# Review of a nanobody against a ribbon-helix-helix antitoxin

One lysine stands out at this site: the starting nanobody packs against it, hydrogen-bonds to it and pairs it with an opposite charge. It belongs to the target, the antitoxin component of a toxin-antitoxin system, a ribbon-helix-helix domain protein from the FCB group. Every structure and outcome here comes from computation, and none from experiment.

Target sequence: MNKQMKYLVEGITKDIIAYLMEDNRCDLSTALKEFYNSETFAKLSDESTGLYIESSAYVYEMLKGELKFGEI

Starting nanobody: EVQLQASGGGLVQAGGSLRLSCAASGRTSNIAAMAWFRQAPGKEREFVTAIIVSSGSTSYTDSVKGRFTISRDNAKNTVYLEMNSLKPEDTAVYYCATVLDLSDDPNSPIRLEMYWGQGTQVTVSS

Folding the sequences together gives this model.
């Protein structure tokens, strides 16, 4: 999309990848696969959701809900 | 700080093969993983595969398992994506990426940076 949105999405993404690695003790390749294949990432990348304005912690809580119960 | 040069894309018939390459230059000593992503028209960027520099461990998205292979030339900071049994669904712009681990020590929060290359077009005709 635009440069500002890309910057915000990338910042949240790198934080979430780090959180996944720390919390689940998984390697980087697993964390990349899990997040980028998630519905949470699809929504983060969708300009219409506005999710990219939220904090990394907020988005990460969404991801944890999705992975635990299979939906957001 | 890291520059990525991807190449090897092109037009191929279904069932065919291609080999993509991506060379990293600049601050390469902190590279922890190298990865391939793709984006088809009207779709979100999708993870394809990644390789961990230190261990050689790999992950693949399910739709490419058994058909795609990631490998790395440690001496040249170059990754390859060998794509076999290509399908029209594999048509996309393919991006390579690097993930740098800039963490200060094991007790500190993990600090990552991601760098993206220019895409290379892969078109698979039916």
């Amino acid at each position: 999309m635009n440069k500002q949105m890309k910057y915000l999405v990338e910042g949240i993404t790198k934080d979430i990848i780090a959180y996944l690695m720390e919390d689940n003790r998984c390697d980087l390749s697993t964390a990349l696969k899990e997040f980028y294949n998630s519905e949470t990432f699809a929504k983060l990348s969708d300009e219409s959701t506005g999710l990219y304005i939220e904090s990394s912690a907020y988005v990460y809580e969404m991801l944890k809900g999705e992975l635990k119960f299979g939906e957001i | 700080e890291v520059q990525l040069q991807a190449s090897g894309g092109g037009l191929v018939q279904a069932g065919g093969s291609l080999r993509l390459s991506c060379a990293a230059s600049g601050r390469t000593s902190n590279i922890a993983a190298m990865a391939w992503f793709r984006q088809a028209p009207g779709k979100e960027r999708e993870f394809v595969t990644a390789i961990i520099v230190s261990s050689g461990s790999t992950s693949y998205t399910d739709s490419v398992k058994g058909r795609f292979t990631i490998s790395r030339d440690n001496a040249k900071n170059t990754v390859y994506l060998e794509m076999n049994s290509l399908k029209p669904e594999d048509t996309a712009v393919y991006y390579c990426a690097t993930v740098l681990d800039l963490s200060d020590d094991p007790n500190s929060p993990i600090r990552l940076e991601m760098y993206w290359g220019q895409g290379t077009q892969v078109t698979v005709s039916s």

Numbering runs sequentially along each chain, without an antibody scheme. That lysine is Lys33, which forms a salt bridge with the binder's Asp62. The binder's framework Phe37 and Phe47 pack on target Tyr36, and CDR2 sits against target Leu28 and Ser29. CDR3 covers the target helix from Lys14 to Glu22. All changes are in the binder, and each candidate is compared with the parent sequence, the best design so far.

Candidate 1. When Ile110 to Tyr and Leu112 to Trp are modeled, the complex is destabilized. In CDR3, Ile110 packs on target Ala18, Met21 and Glu22, and its backbone hydrogen-bonds to Glu22. Tyr110 lies on target Gly11 and Lys14 instead, while Trp112 trades target Ile17 and Ala18 for Met21 and Leu28. The larger rings seem to shift the loop along the helix.

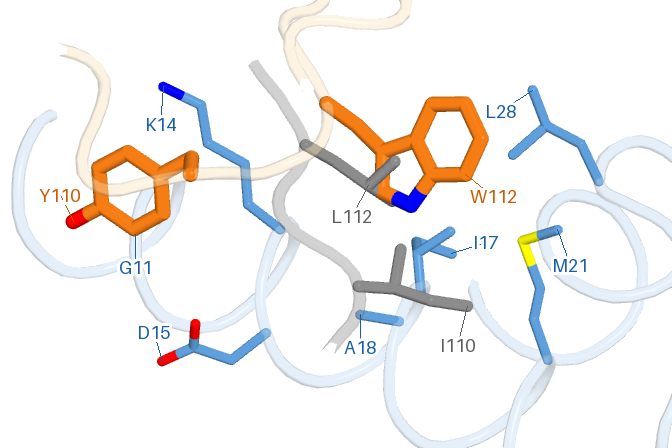
Ile110 to Tyr and Leu112 to Trp, with old side chains in gray, new ones in orange and target residues, including Lys14, Ala18 and Met21, in blue. Throughout, dashed lines are the polar contacts of just the one model drawn; some don't hold up in repeat predictions, and the text doesn't count them.

Candidate 2. Ala50 to Val with Ile110 to Lys is predicted to weaken binding. Val50, in CDR2, adds packing on target Leu32, but the binder's Ser59 loses its hold on target Ser29. Lys110 keeps only target Ala18 and forms no salt bridge with Glu22, so it may be a poor substitute for a branched hydrophobe.

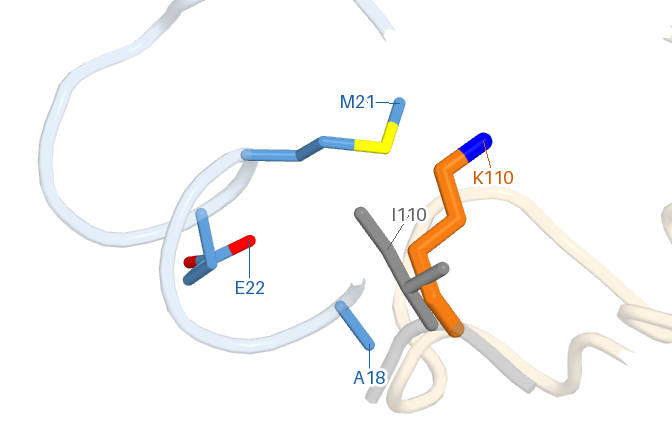
Ile110 to Lys beside target Ala18, Met21 and Glu22.

Candidate 3. For the variant with Ala32 to Thr, Thr58 to His and Val99 to Glu, predicted binding deteriorates sharply. No reliable pose emerges. The parent's Ala32 (CDR1) and Thr58 (CDR2) only graze the target, whereas Val99 (CDR3) packs on target Leu28. A charge against that leucine is a plausible cause, though not an isolated one.

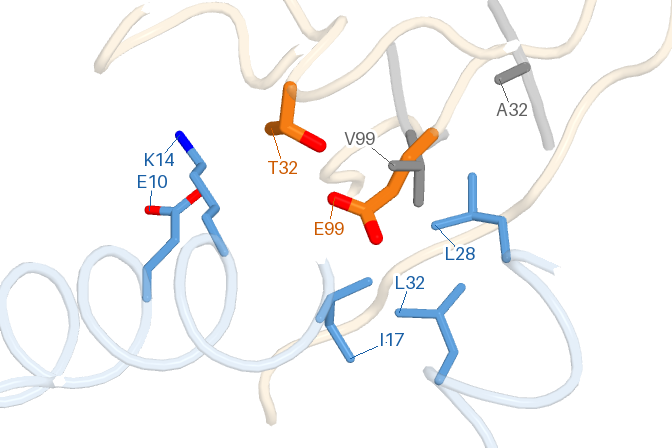
Val99 to Glu and Ala32 to Thr near target Ile17, Leu28 and Leu32.

Candidate 4. When Thr58 to Arg, Ile110 to Asn and Leu112 to Met are modeled, the complex is strongly destabilized. The binder cannot be placed with confidence. Both CDR3 side chains covering target Ile17, Ala18 and Met21 are replaced, and polar asparagine probably suits that greasy surface poorly.

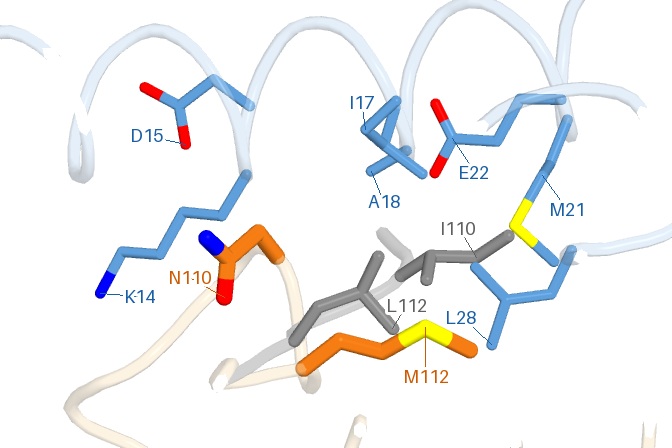
Leu112 to Met and Ile110 to Asn, laid onto the parent's pose by target Ile17, Ala18 and Met21.

Candidate 5. Ala50 to Ser with Ser57 to Glu has little effect on predicted binding. In CDR2, Ser50 swaps packing on target Ser29 for a hydrogen bond, while the binder's Ser59 loses its own bonds to that serine. Glu57 brings a like charge near target Asp27. Gains and losses may cancel.

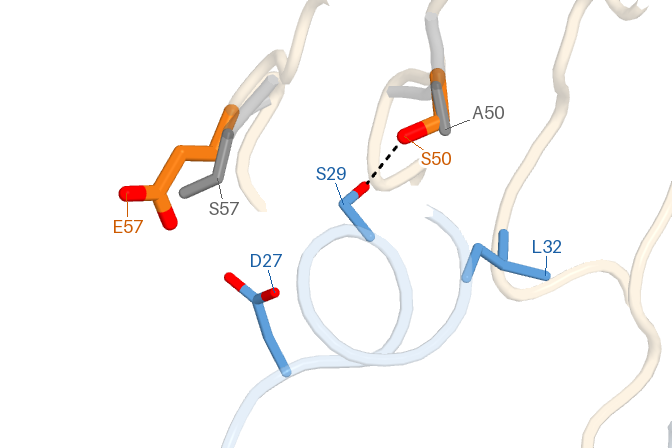
Ala50 to Ser and Ser57 to Glu near target Asp27, Ser29 and Leu32.

Candidate 6. For the variant with Val53 to Trp and Met114 to Ile, predicted binding improves. Position 53, in CDR2, has no lasting target contact before or after. Position 114, in CDR3, still only brushes target Thr13 and Tyr36, with Lys14 replacing Leu32. The contacts do not explain the gain. Both changes enter the parent sequence.

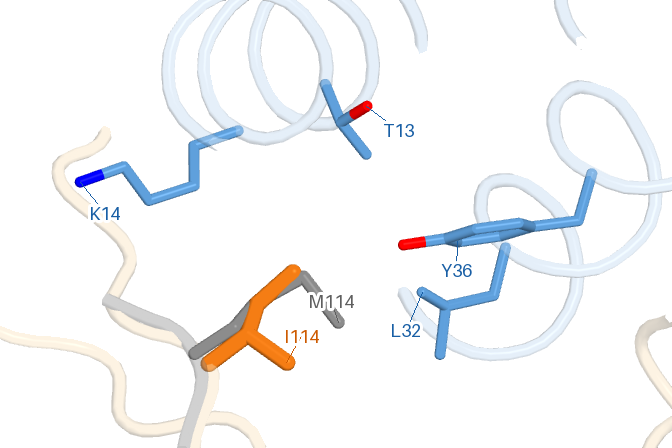
Met114 to Ile near target Thr13, Lys14, Leu32 and Tyr36.

Candidate 7. When Ile52 to Val, Ser59 to Met and Ile114 to Glu are modeled, the complex is severely destabilized. Its pose becomes uncertain. In the parent's CDR2, Ile52 packs along the target from Asp27 to Ser29, and Ser59 hydrogen-bonds to Ser29. Methionine has no hydroxyl for that bond, but any of the changes could be responsible.

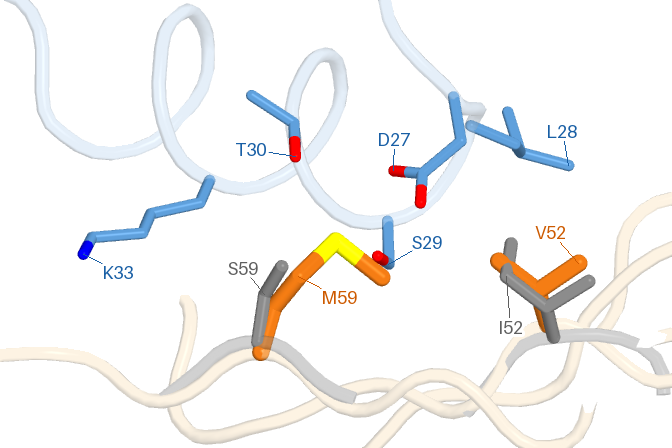
Ser59 to Met and Ile52 to Val, laid onto the parent's pose by target Asp27, Ser29 and Lys33.

Candidate 8. Ala50 to Gly, Leu112 to Glu and Ile114 to Phe are together predicted to weaken binding greatly. There is no dependable pose. Glycine removes the methyl group resting on target Ser29, and glutamate puts a charge where leucine covered target Ile17 and Ala18, probably the costlier loss.

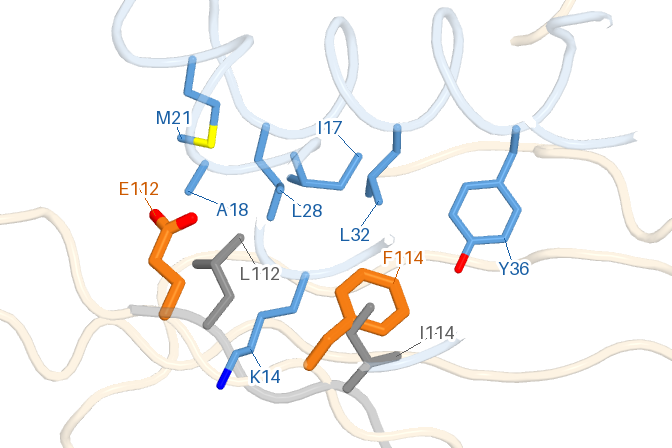
Leu112 to Glu and Ile114 to Phe near target Lys14, Ile17, Ala18 and Tyr36.

Candidate 9. For the variant with Val99 to Pro and Ile114 to Gln, predicted binding falls steeply. The model settles on no clear arrangement. Ile114 makes only glancing contacts, so suspicion falls on proline, which replaces the valine against target Leu28 and could distort the base of CDR3.

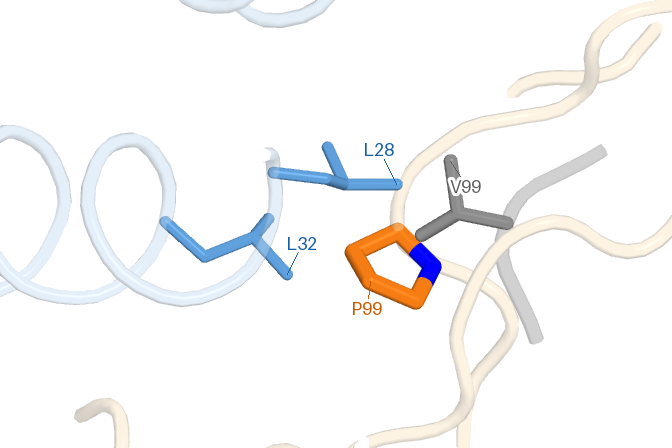
Val99 to Pro, laid onto the parent's pose by target Leu28 and Leu32.

Candidate 10. When Leu100 to His and Asn107 to Ser are modeled, the complex is essentially unaffected. Neither CDR3 position holds a steady target contact in either form, which may explain the tolerance. The binder's Ser59 regains a hydrogen bond to the backbone of target Ser29, but the parent sequence stays.

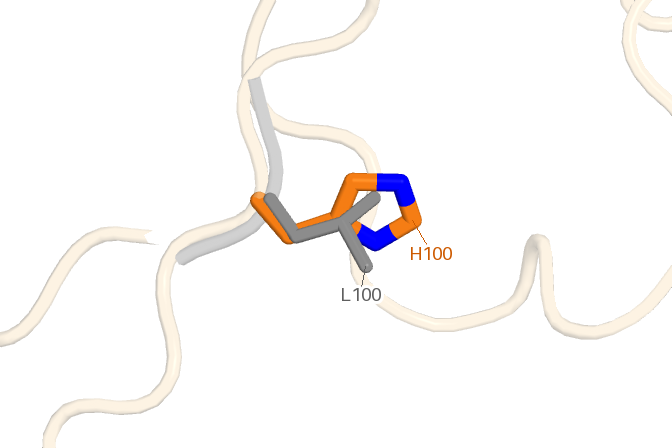
Leu100 to His, with no target residue close enough to be drawn.

Candidate 11. Thr58 to Ser with Val99 to Ala is expected to weaken binding drastically. Both changes are small, yet no trustworthy pose remains. Alanine may be too short to cover target Leu28. Thr58 hardly reaches target Ser29, but it also changes in candidates 3 and 4 and cannot be excluded.

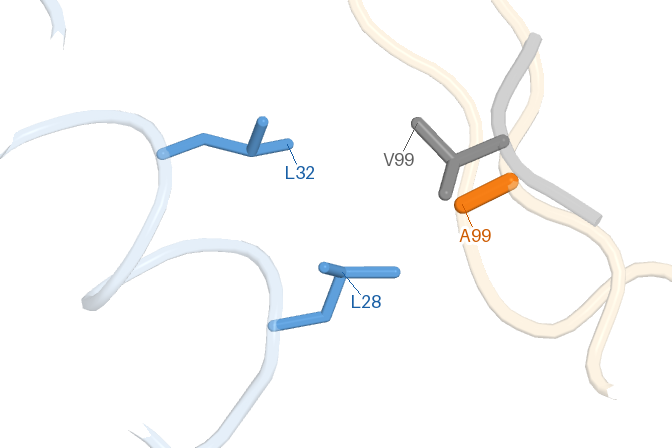
Val99 to Ala near target Leu28 and Leu32.

Candidate 12. For the variant with Ile52 to Asp and Leu100 to His, binding probably improves in the model. Where isoleucine only packed, Asp52 hydrogen-bonds to the backbone of target Leu28 and Ser29 and to the Ser29 side chain. These bonds apparently outweigh the like charge of target Asp27, which gains a hydrogen bond from the binder's Ser57. His100 makes no steady contact and appeared in neutral candidate 10, so Asp52 is the likelier cause. Both are carried forward.

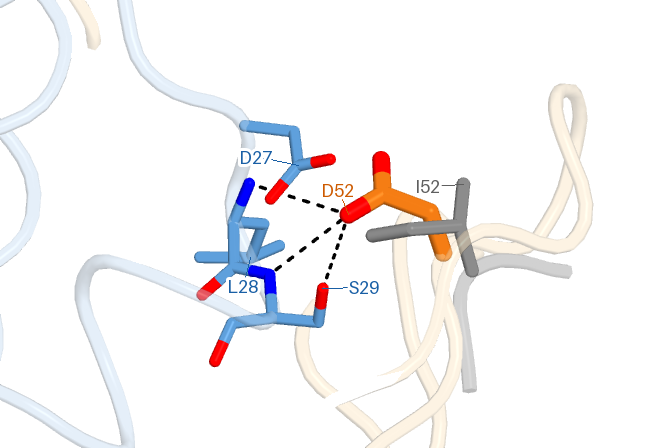
Ile52 to Asp beside target Asp27, Leu28 and Ser29.

Candidate 13. When Ser57 to Asn, Val99 to Tyr and Ser103 to Arg are modeled, the complex is stabilized. Tyr99 keeps valine's packing on target Leu28 and Leu32 and extends to Tyr36, adding both packing and a hydrogen bond. Asn57 preserves the bonds to target Asp27 and Ser29, and Arg103, in CDR3, has no steady contact. The binder's Ile114 now packs on target Glu10. A better-filled hydrophobic patch is a reasonable inference, though tyrosine is never tested alone. All three changes join the parent sequence.

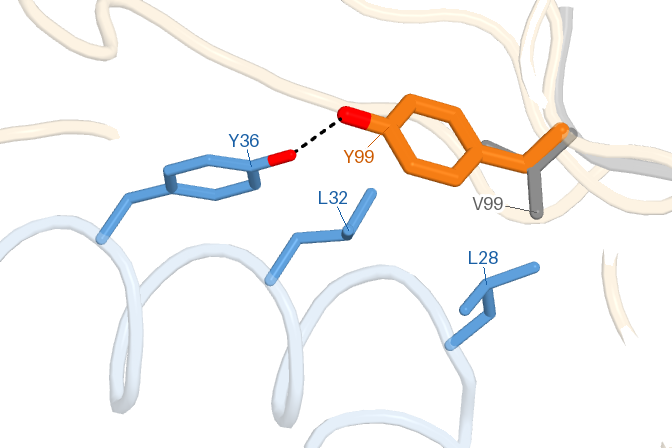
Val99 to Tyr among target Leu28, Leu32 and Tyr36.

Candidate 14. Ile110 to Leu with Leu112 to Arg greatly weakens predicted binding. Leu110 loses all of isoleucine's contacts with target Ala18, Met21 and Glu22. Arg112 leaves target Ile17, packing on Ala18 and making a backbone hydrogen bond to Lys14. Hydrophobicity alone may be insufficient at position 110, or arginine may displace the loop.

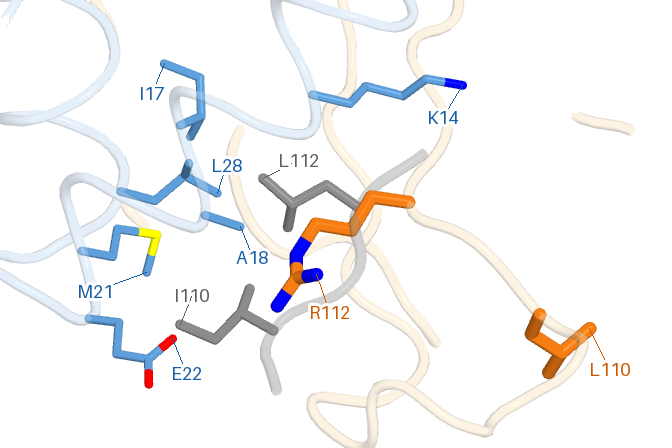
Leu112 to Arg and Ile110 to Leu along target Lys14, Ile17, Ala18, Met21 and Glu22.

Candidate 15. For the variant with Asp52 to Thr and Pro109 to Ile, predicted binding stays about the same. Thr52 removes the like charge and hydrogen-bonds to target Asp27 and Ser29, but drops the bond to the Leu28 backbone. In CDR3, Ile109 adds packing on target Ala18, Tyr19 and Glu22, while its neighbor Ile110 loses Glu22. This looks like an even exchange, and neither change is kept.

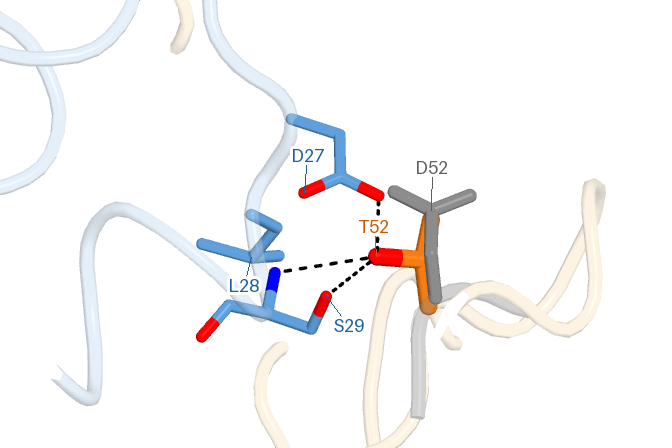
Asp52 to Thr beside target Asp27, Leu28 and Ser29.

Candidate 16. When Thr58 to Val, Glu113 to Asp and Ile114 to Arg are modeled, the complex is destabilized. Val58 remains peripheral, and Asp113 retains CDR3's salt bridge with target Lys14. Arg114 replaces packing on target Glu10 and Lys14 with a salt bridge to Glu10 and a hydrogen bond to Tyr36. The binder's Tyr99 loses its own bond to Tyr36, suggesting that the new polar contacts cost more than they return.

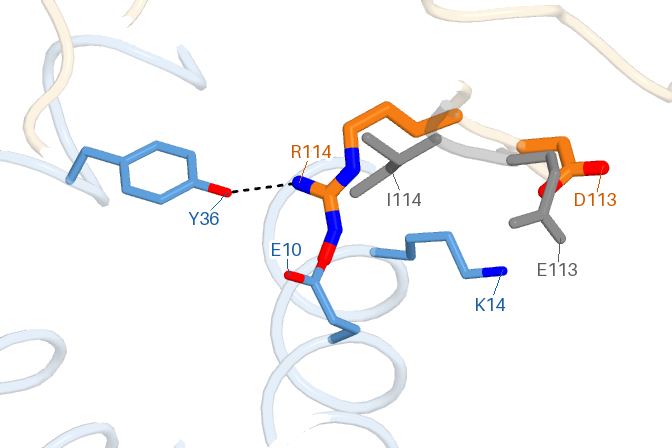
Ile114 to Arg and Glu113 to Asp near target Glu10, Lys14 and Tyr36.

Candidate 17. Asp52 to Ser with Leu112 to Arg is predicted to weaken binding severely. Ser52 bonds to target Asp27 and Ser29 much as threonine did, but Arg112 gives up packing on target Ile17 and only skims the surface. The binder also loses Ile110's packing on target Met21 and Asp62's salt bridge with target Lys33. Arginine, shared with candidate 14, is the stronger suspect.

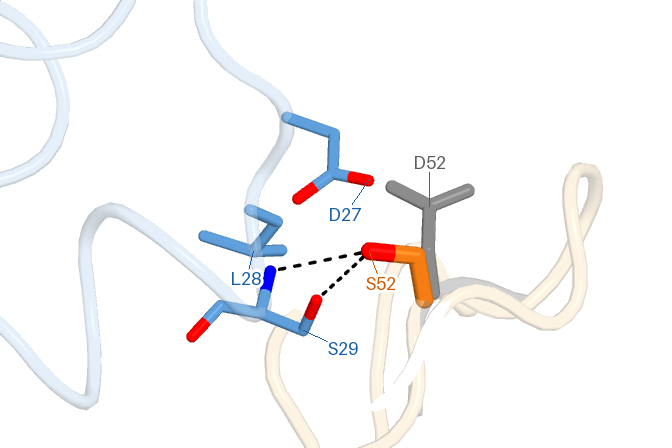
Asp52 to Ser beside target Asp27, Leu28 and Ser29.

The best design is candidate 13, with a confidently modeled interface and far better predicted binding than the start. It carries Ile52 to Asp, Val53 to Trp, Ser57 to Asn, Val99 to Tyr, Leu100 to His, Ser103 to Arg and Met114 to Ile.

Final nanobody: EVQLQASGGGLVQAGGSLRLSCAASGRTSNIAAMAWFRQAPGKEREFVTAIDWSSGNTSYTDSVKGRFTISRDNAKNTVYLEMNSLKPEDTAVYYCATYHDLRDDPNSPIRLEIYWGQGTQVTVSS

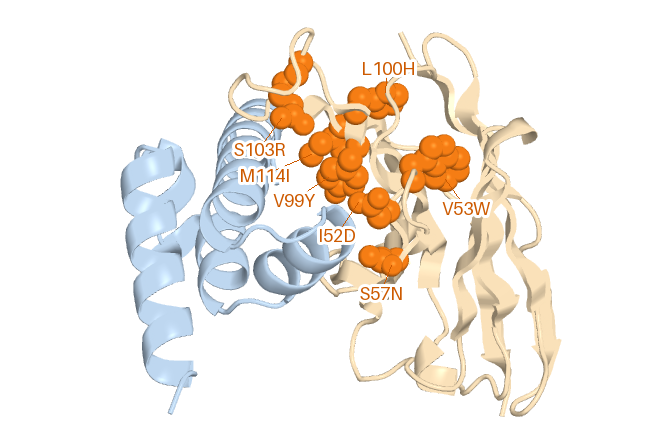
The whole final complex, with the target in pale blue, the binder in pale orange and side chains that differ from the start as orange spheres.

The predictions favor hydrophobic cover for target Leu28, Leu32 and Tyr36, supplied by the binder's Tyr99 with framework Phe37 and Phe47. On the target helix bearing Ile17, Ala18 and Met21, they favor the binder's original Ile110 and Leu112, since every candidate that replaces either fares worse. Target Asp27 to Ser29 suits compact hydrogen-bonding side chains: Asp or perhaps Thr at binder position 52, Asn or Ser at 57, and Ser at 59. The best model also keeps salt bridges from binder Asp62 to target Lys33 and from binder Glu113 to target Lys14, with binder Ile114 packed alongside the latter.

Because changes always come in groups, the cautions are inferences. The predictions argue against charges or large rings at binder positions 110 and 112, against Ala, Pro or Glu at 99, and against gaining a salt bridge at the expense of existing packing.